# Minibinder variants against a Bacteroidota DUF2188 domain-containing protein

The starting design was a helical minibinder of 94 residues, set against a helical face of its target, a DUF2188 domain-containing protein from Bacteroidota. None of the binders here was made or assayed, so structures and outcomes alike are computed.

Target sequence, possibly one domain of the protein: MPWYNGDYPPSYKNQPKEIRDKATEIANEVLRTTGNEGEAIATGLKQARIFFAKKKKEETRRKNSGG

Starting design: MSSFVDEFIDVKAKGERLLRRLRREGASKEEIDEAFKEFYRAFKNLYRSHGGLPELKRRFVEAFRRARRNPSLDSFFLLLVIADVLLDRYLRSL

Predicted complex (target, then binder):
């Protein structure tokens, strides 16, 4: 079942809100695409972590380049 | 397996380079939509080269349409995630 309106998979409960929200968004899309809840939950968390790690790396690069 | 896998890695790498460029340059909605089209062409060439892959194509096109309704860095990232999931499921089905 998709997670809307602030809802999220129970396994995300201790994740920072930023990670949890993004992971839930991804999980909803994967669930819609594949129908596999376990895959959706696992993929959502993994990809949210990757998303914010890349965003943080890009922010650091921008600051270091002075640009 | 090797040819498809190599092409999949190339398509995935292209999507990631497009996203990185869009983030770095503060891309407009129009520039993001052009990146959607570029990634779609690359993914389309992949499944056409390997027998059409009708189930992979159908699910990708559906996800592409959903993500492109309001082009953004977030929706483009979601499409890249879905492309990766679909290709991984295909590889596991072999």

Binder helix 4 made most of the contacts. Its Phe77, Leu78, Val81, Ile82, Val85 and Leu86 lay over target Ile26, Val30, Thr33, Gln47 and Phe51, with charged residues at both ends of the run. Binder helix 3 reached target Glu29, Arg32 and Thr33, and helix 1 reached target Glu58.

Each variant was made from, and compared with, the best design so far, called the reference. All mutations were in the binder.

## 1. Leu78Phe

Leu78, on helix 4, rested against target Ile26. With phenylalanine there, the variant scored below the starting design. The ring touched target Glu25 and Glu29 as well as Ile26, and binder Asp74 came close to the like-charged Glu25. The larger side chain probably spilled onto acidic surface that offered it little.

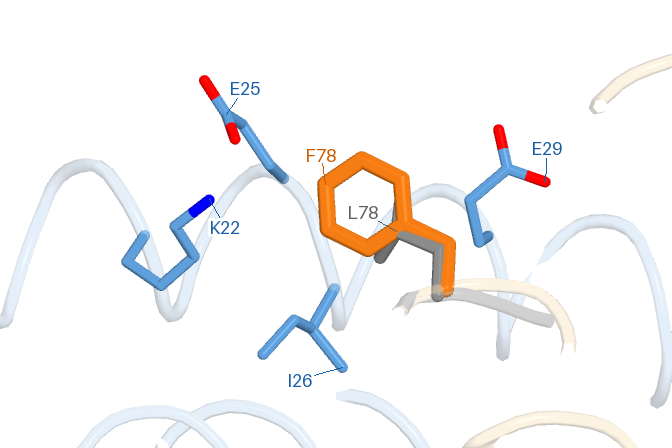
Leu78Phe with target Lys22, Glu25, Ile26 and Glu29, showing the old side chain in gray, the new one in orange and the target's residues in blue. Here and below, any dashes link polar atoms that lie close in one sampled model; the text counts only contacts that most of the models share.

## 2. Ala63Glu

Ala63, on helix 3, only grazed target Glu29. The glutamate variant was predicted to bind more weakly, although it formed a salt bridge with target Arg32. That pairing may not have repaid the cost of fitting a longer, charged side chain into this spot.

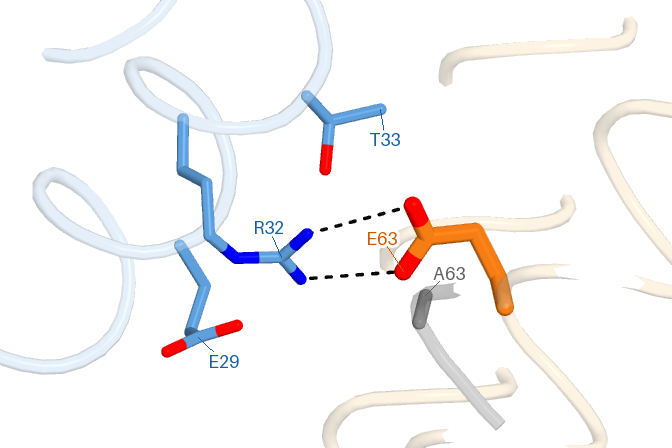
Ala63Glu beside target Glu29, Arg32 and Thr33.

## 3. Arg20Glu and Arg66Asp

Arg20, on helix 1, had no stable contact with the target. Arg66, on helix 3, formed a salt bridge with target Glu29 and lay against target Arg32 despite their shared charge. The double mutant was expected to be a weaker binder, and it could not be placed on the target with confidence. An acid facing Glu29 was a plausible cause, but the two mutations were not separated.

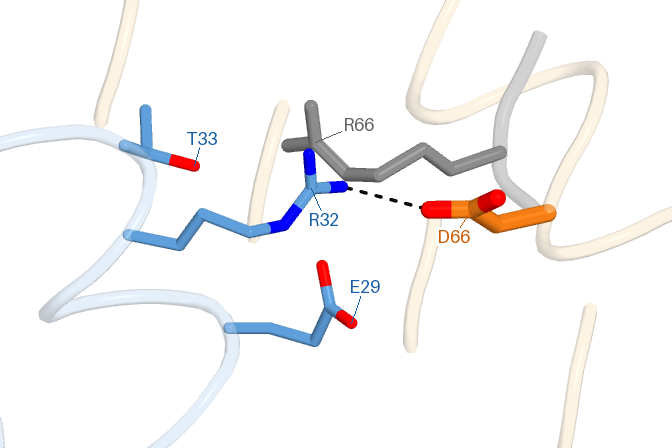
Arg66Asp near target Glu29, Arg32 and Thr33.

## 4. Phe77Ala

Phe77, on helix 4, covered target Gln47 and Phe51. Trimming it to alanine gave a variant that scored below the reference. Ala77 made no lasting contact, which suggested that the ring had supplied useful buried surface.

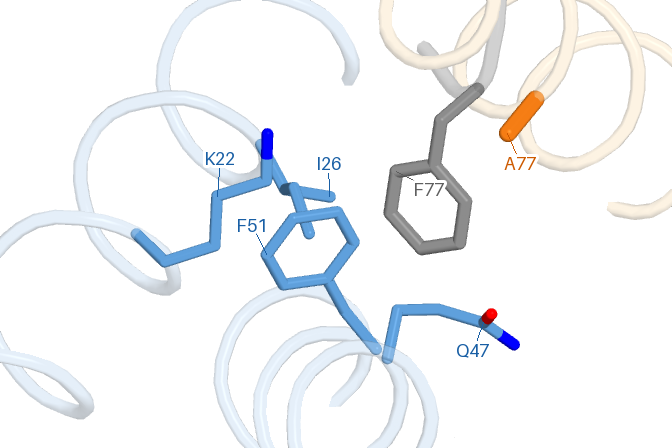
Phe77Ala with target Lys22, Ile26, Gln47 and Phe51.

## 5. Ile82Arg

Ile82 sat midway along helix 4, against target Glu29, Val30 and Thr33. Predicted binding was far weaker with arginine, and no reliable binding arrangement emerged. Even with Glu29 nearby, a long, charged side chain probably could not replace compact hydrophobic packing at the center of the interface.

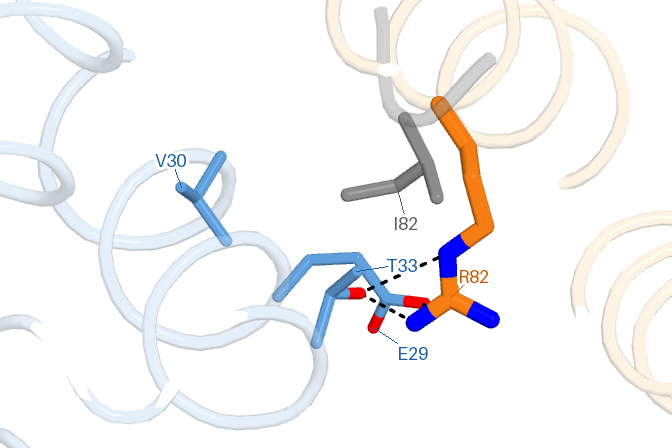
Ile82Arg among target Glu29, Val30 and Thr33.

## 6. Asp6Arg and Leu19Phe

Neither Asp6 nor Leu19, both on helix 1, was in regular contact with the target. This variant was predicted to bind more tightly and became the reference, carrying both mutations forward. The new side chains made no consistent target contact either, so the contacts did not explain the gain, and neither mutation could be credited alone.

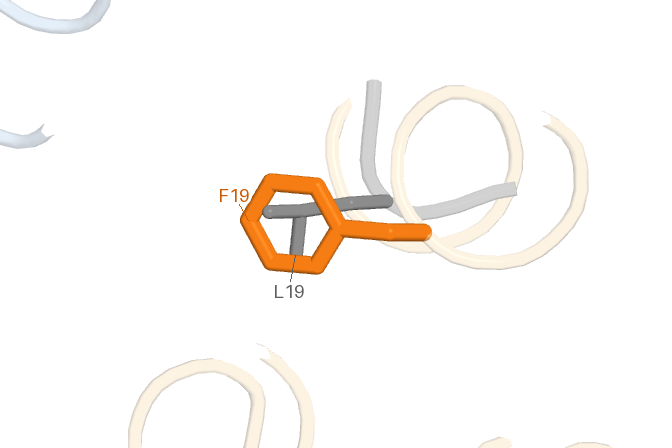
Leu19Phe, with no target residue near enough to be drawn.

## 7. Arg89Ile

Arg89, toward the end of helix 4, leaned on target Thr34 and formed a salt bridge with target Glu39. The isoleucine variant scored about level with the reference and was not kept. Ile89 still touched Thr34 but gave up the salt bridge. Elsewhere, binder Phe77 reached target Ile26, while binder Leu86 lost its packing on target Thr33 and Arg59 its hydrogen bond there. The salt bridge appeared dispensable.

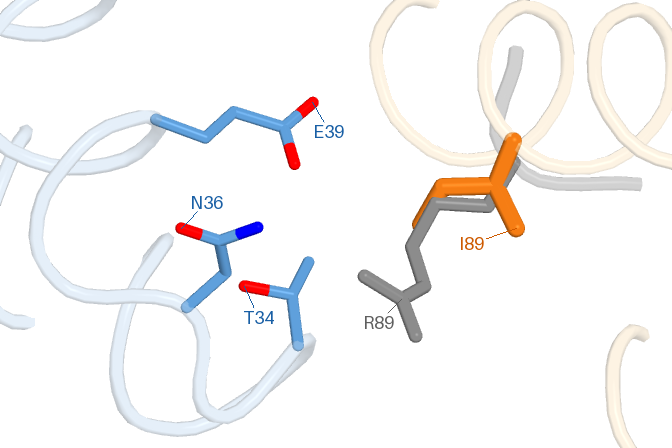
Arg89Ile beside target Thr34, Asn36 and Glu39.

## 8. Phe77Asp and Leu78Phe

In the reference, Phe77 lay on target Gln47 and Phe51, and Leu78 on target Glu25 and Ile26. Changing both gave a variant expected to be a much weaker binder, with no dependable placement on the target. Leu78Phe alone had been unfavorable in the starting design, and replacing the neighboring ring with a charge likely added to the damage.

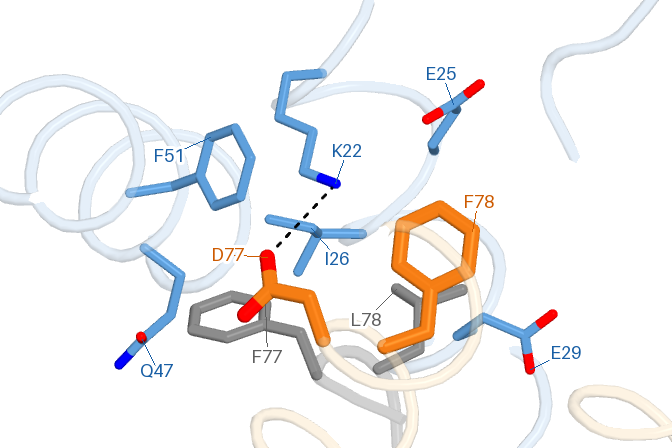
Phe77Asp and Leu78Phe with target Lys22, Glu25, Ile26, Glu29, Gln47 and Phe51.

## 9. Arg66Phe

Arg66 paired with target Glu29 and lay alongside target Arg32. Substituting phenylalanine put the variant below the reference. The ring packed against both residues and removed the like-charge pairing, but it could not form the salt bridge, which was probably worth more.

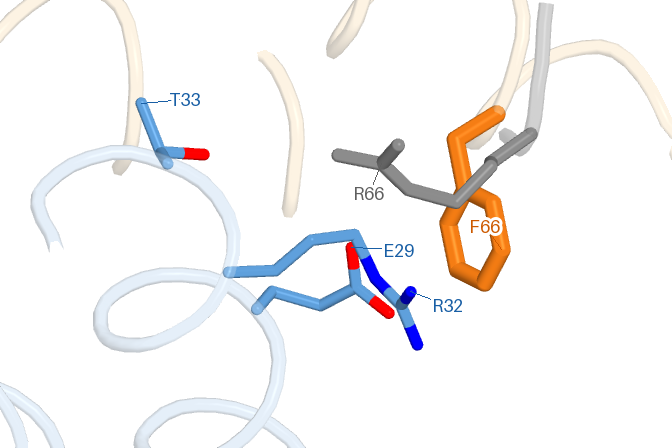
Arg66Phe facing target Glu29, Arg32 and Thr33.

## 10. Arg59Lys

Arg59, on helix 3, touched target Thr33 and hydrogen-bonded to its backbone. The lysine variant scored above the reference and replaced it. Lys59 kept the packing, though this model lacked the hydrogen bond. Binder Phe77 gained contact with target Ile26, Leu86 came off target Thr33, and Asp74 approached target Glu25. A small shift in seating may have helped, but these mixed changes gave no clear explanation.

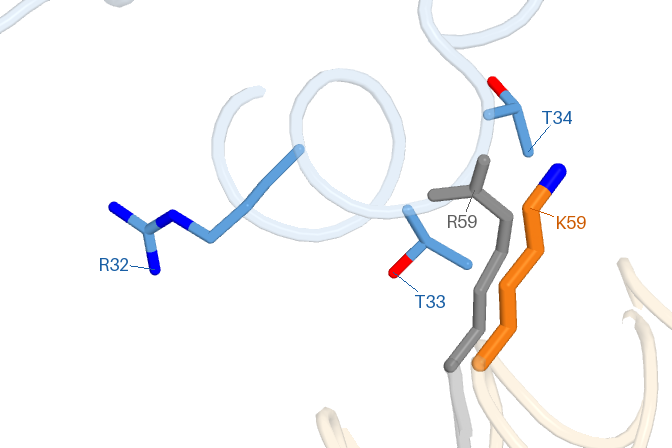
Arg59Lys next to target Arg32, Thr33 and Thr34.

## 11. Arg89Glu

This mutation reversed the charge of Arg89, which contacted target Thr34 and Glu39. Predicted binding was essentially unchanged, and the reference stayed. Glu89 merely brushed Thr34, while binder Arg92 took up a salt bridge with Glu39 and Leu86 returned to target Thr33. Those contacts may have compensated, though the isoleucine result also pointed to a tolerant position.

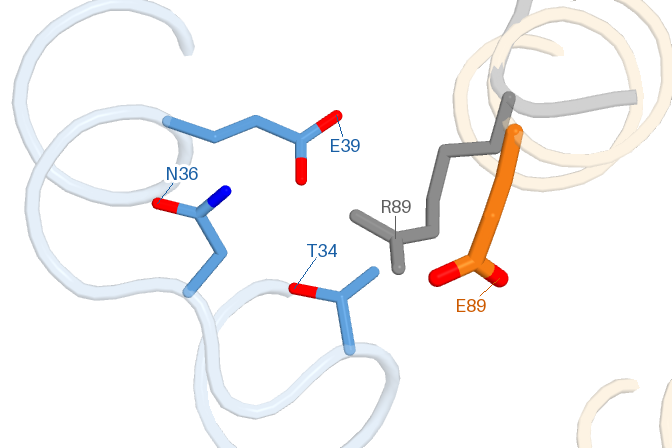
Arg89Glu with target Thr34, Asn36 and Glu39.

## 12. Val85Asn

Val85, on helix 4, packed against target Val30. With asparagine, the variant scored far below the reference. Asn85 hydrogen-bonded to target Glu39 and no longer packed on Val30. The new bond was apparently a poor trade for a close fit between two nonpolar side chains.

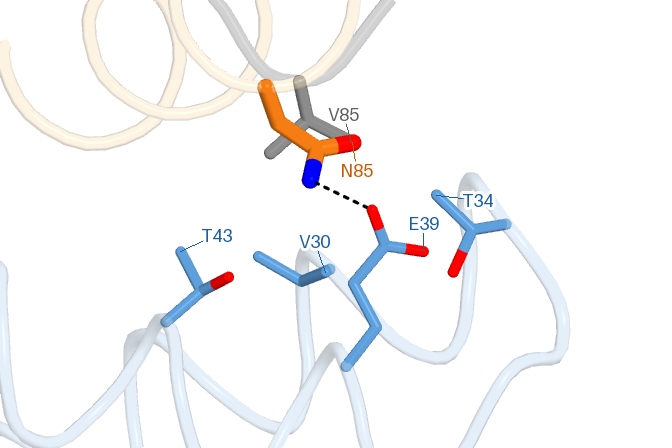
Val85Asn near target Val30, Thr34, Glu39 and Thr43.

## 13. Arg66Lys

Lysine preserved the positive charge with which Arg66 engaged target Glu29, next to target Arg32. The variant was predicted to bind more weakly. Lys66 kept the salt bridge and packed on Glu29, but it no longer rested on Arg32 and remained near that residue's charge. Binder Phe77 also lost target Ile26, while Leu86 regained target Thr33. Arginine's flat guanidinium group may have been uniquely suited to pairing with the acid while lying against another arginine.

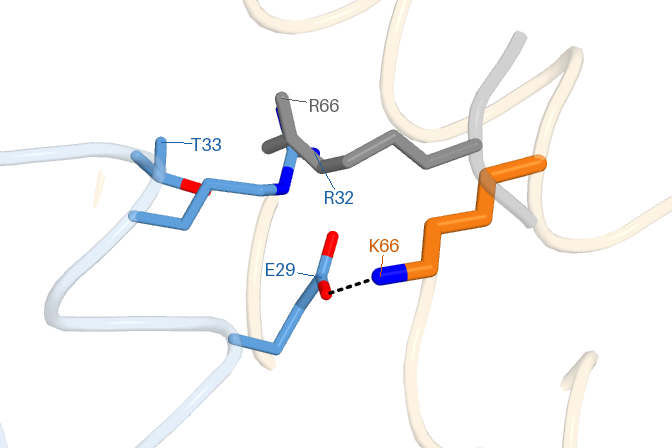
Arg66Lys alongside target Glu29, Arg32 and Thr33.

## 14. Pro54Arg

Pro54, on helix 3, had no persistent target contact. The arginine variant scored about the same as the reference and was not carried forward. Arg54 found no partner on the target either, consistent with a position outside the interface.

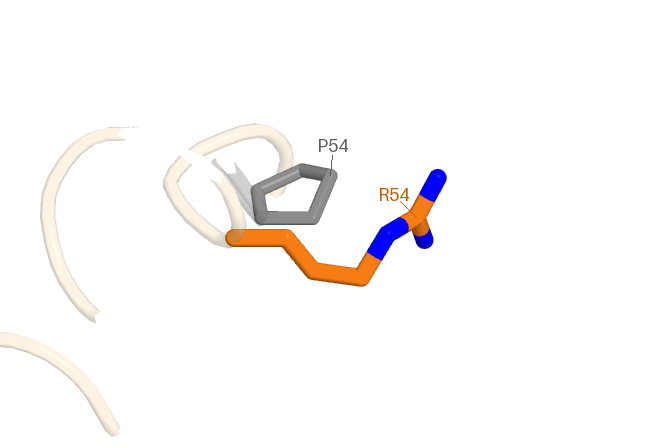
Pro54Arg, with no target residue within drawing range.

## 15. Arg23Gln and Ile82Pro

Arg23, on helix 1, formed a salt bridge with target Glu58, and Ile82 packed on target Glu29, Val30 and Thr33. Together, the mutations were predicted to weaken binding greatly, and the binder's position became uncertain. Proline disrupts helical backbone hydrogen bonding, so its arrival in the middle of helix 4 was the likelier cause, although neither mutation was tried alone.

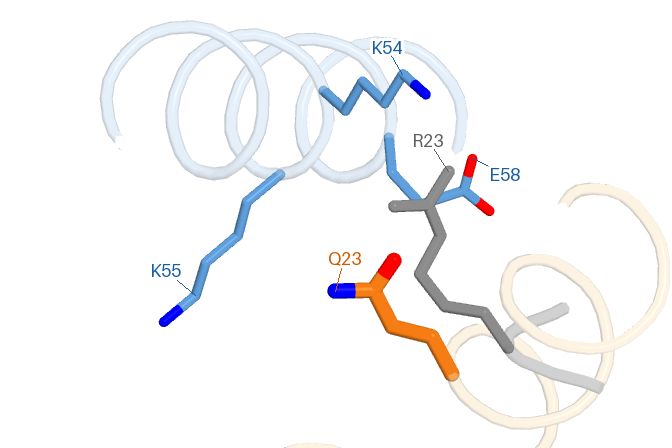
Arg23Gln near target Lys54, Lys55 and Glu58.

## 16. Ala63Arg

Ala63 made only a glancing contact with target Glu29. The arginine variant was expected to be a far weaker binder. Arg63 formed a salt bridge with Glu29 and pressed against the like-charged target Arg32, while binder Arg66 lost its packing on Arg32. Binder Asp74 also moved away from target Glu25. Since both charges fared poorly at position 63, crowding seemed the common problem, perhaps worsened here by competition with Arg66.

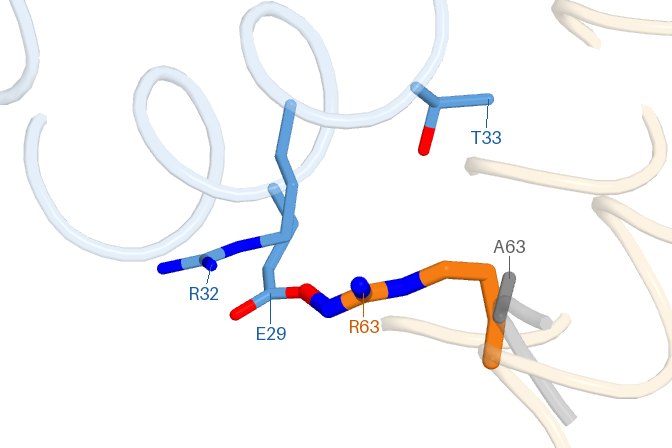
Ala63Arg with target Glu29, Arg32 and Thr33.

## 17. Phe77Ile

In this reference, Phe77 spanned target Ile26, Gln47 and Phe51. Isoleucine at that position scored far below it. Ile77 touched only Phe51, so being hydrophobic was apparently not enough. As the alanine variant had suggested, the site seemed to need the reach of the ring.

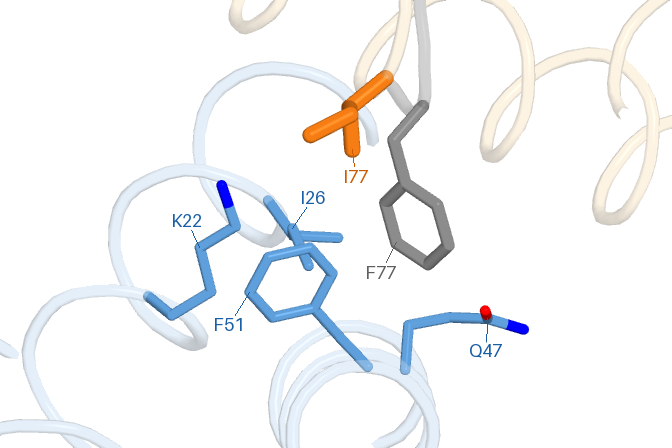
Phe77Ile among target Lys22, Ile26, Gln47 and Phe51.

## 18. Arg23Leu

Arg23 met the target through its salt bridge with Glu58. The leucine variant was predicted to bind more tightly and became the reference. Leu23 packed against target Lys54 and Glu58, and binder Leu86 regained target Thr33, although binder Arg24 came near the like-charged target Arg61. Nonpolar contact with the stems of long charged side chains was probably worth more than an exposed salt bridge.

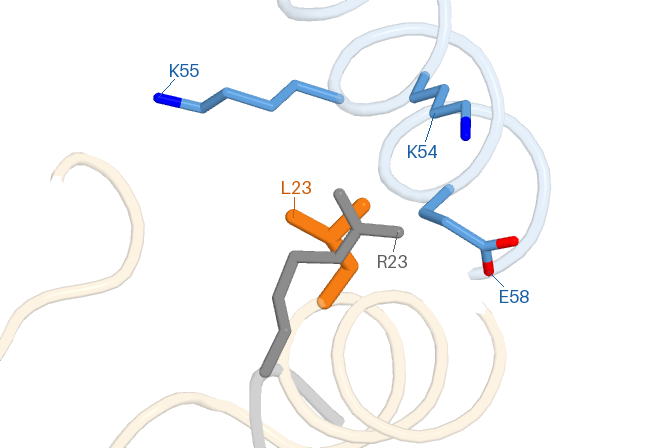
Arg23Leu beside target Lys54, Lys55 and Glu58.

## The final design and what the target favored

The best design was variant 18, which carried Asp6Arg, Leu19Phe, Arg23Leu and Arg59Lys. It scored far above the starting design, and its interface was predicted with confidence.

Final design: MSSFVREFIDVKAKGERLFRRLLREGASKEEIDEAFKEFYRAFKNLYRSHGGLPELKRKFVEAFRRARRNPSLDSFFLLLVIADVLLDRYLRSL

In its model, binder Phe19 packed on target Phe51 and Lys54, contacts not seen when that mutation was introduced. Binder Arg20 paired with target Glu58, and Lys59 hydrogen-bonded to the backbone of target Thr33.

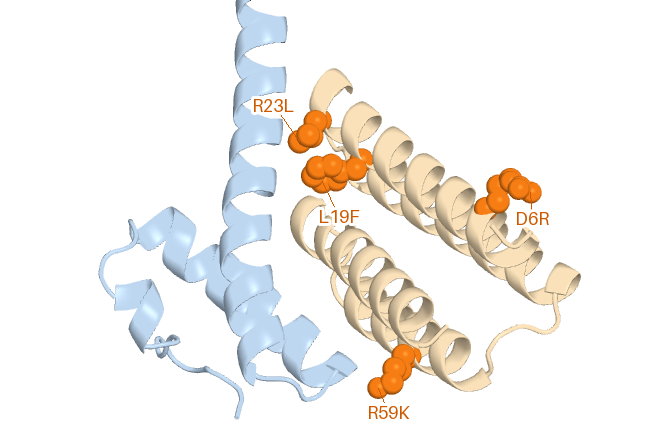
The final complex, with the target in pale blue, the binder in pale orange and side chains that differ from the start as orange spheres.

The predictions favored a well-fitted hydrophobic face on binder helix 4. That meant an aromatic ring at position 77 across target Ile26, Gln47 and Phe51, leucine rather than phenylalanine at 78, and compact nonpolar residues at 82 and 85 over target Val30. Around this core, they favored arginine at binder position 66 against target Glu29 and Arg32, a small residue at 63, lysine over arginine at 59, and leucine at 23 against target Lys54 and Glu58. Binder positions 54 and 89 tolerated the changes tried.

The predictions argued against polar or charged side chains in the hydrophobic face, a smaller residue at 77, a long one at 63 and, probably, proline within helix 4. A new salt bridge or hydrogen bond was not enough to improve predicted binding when it came with crowding or lost packing.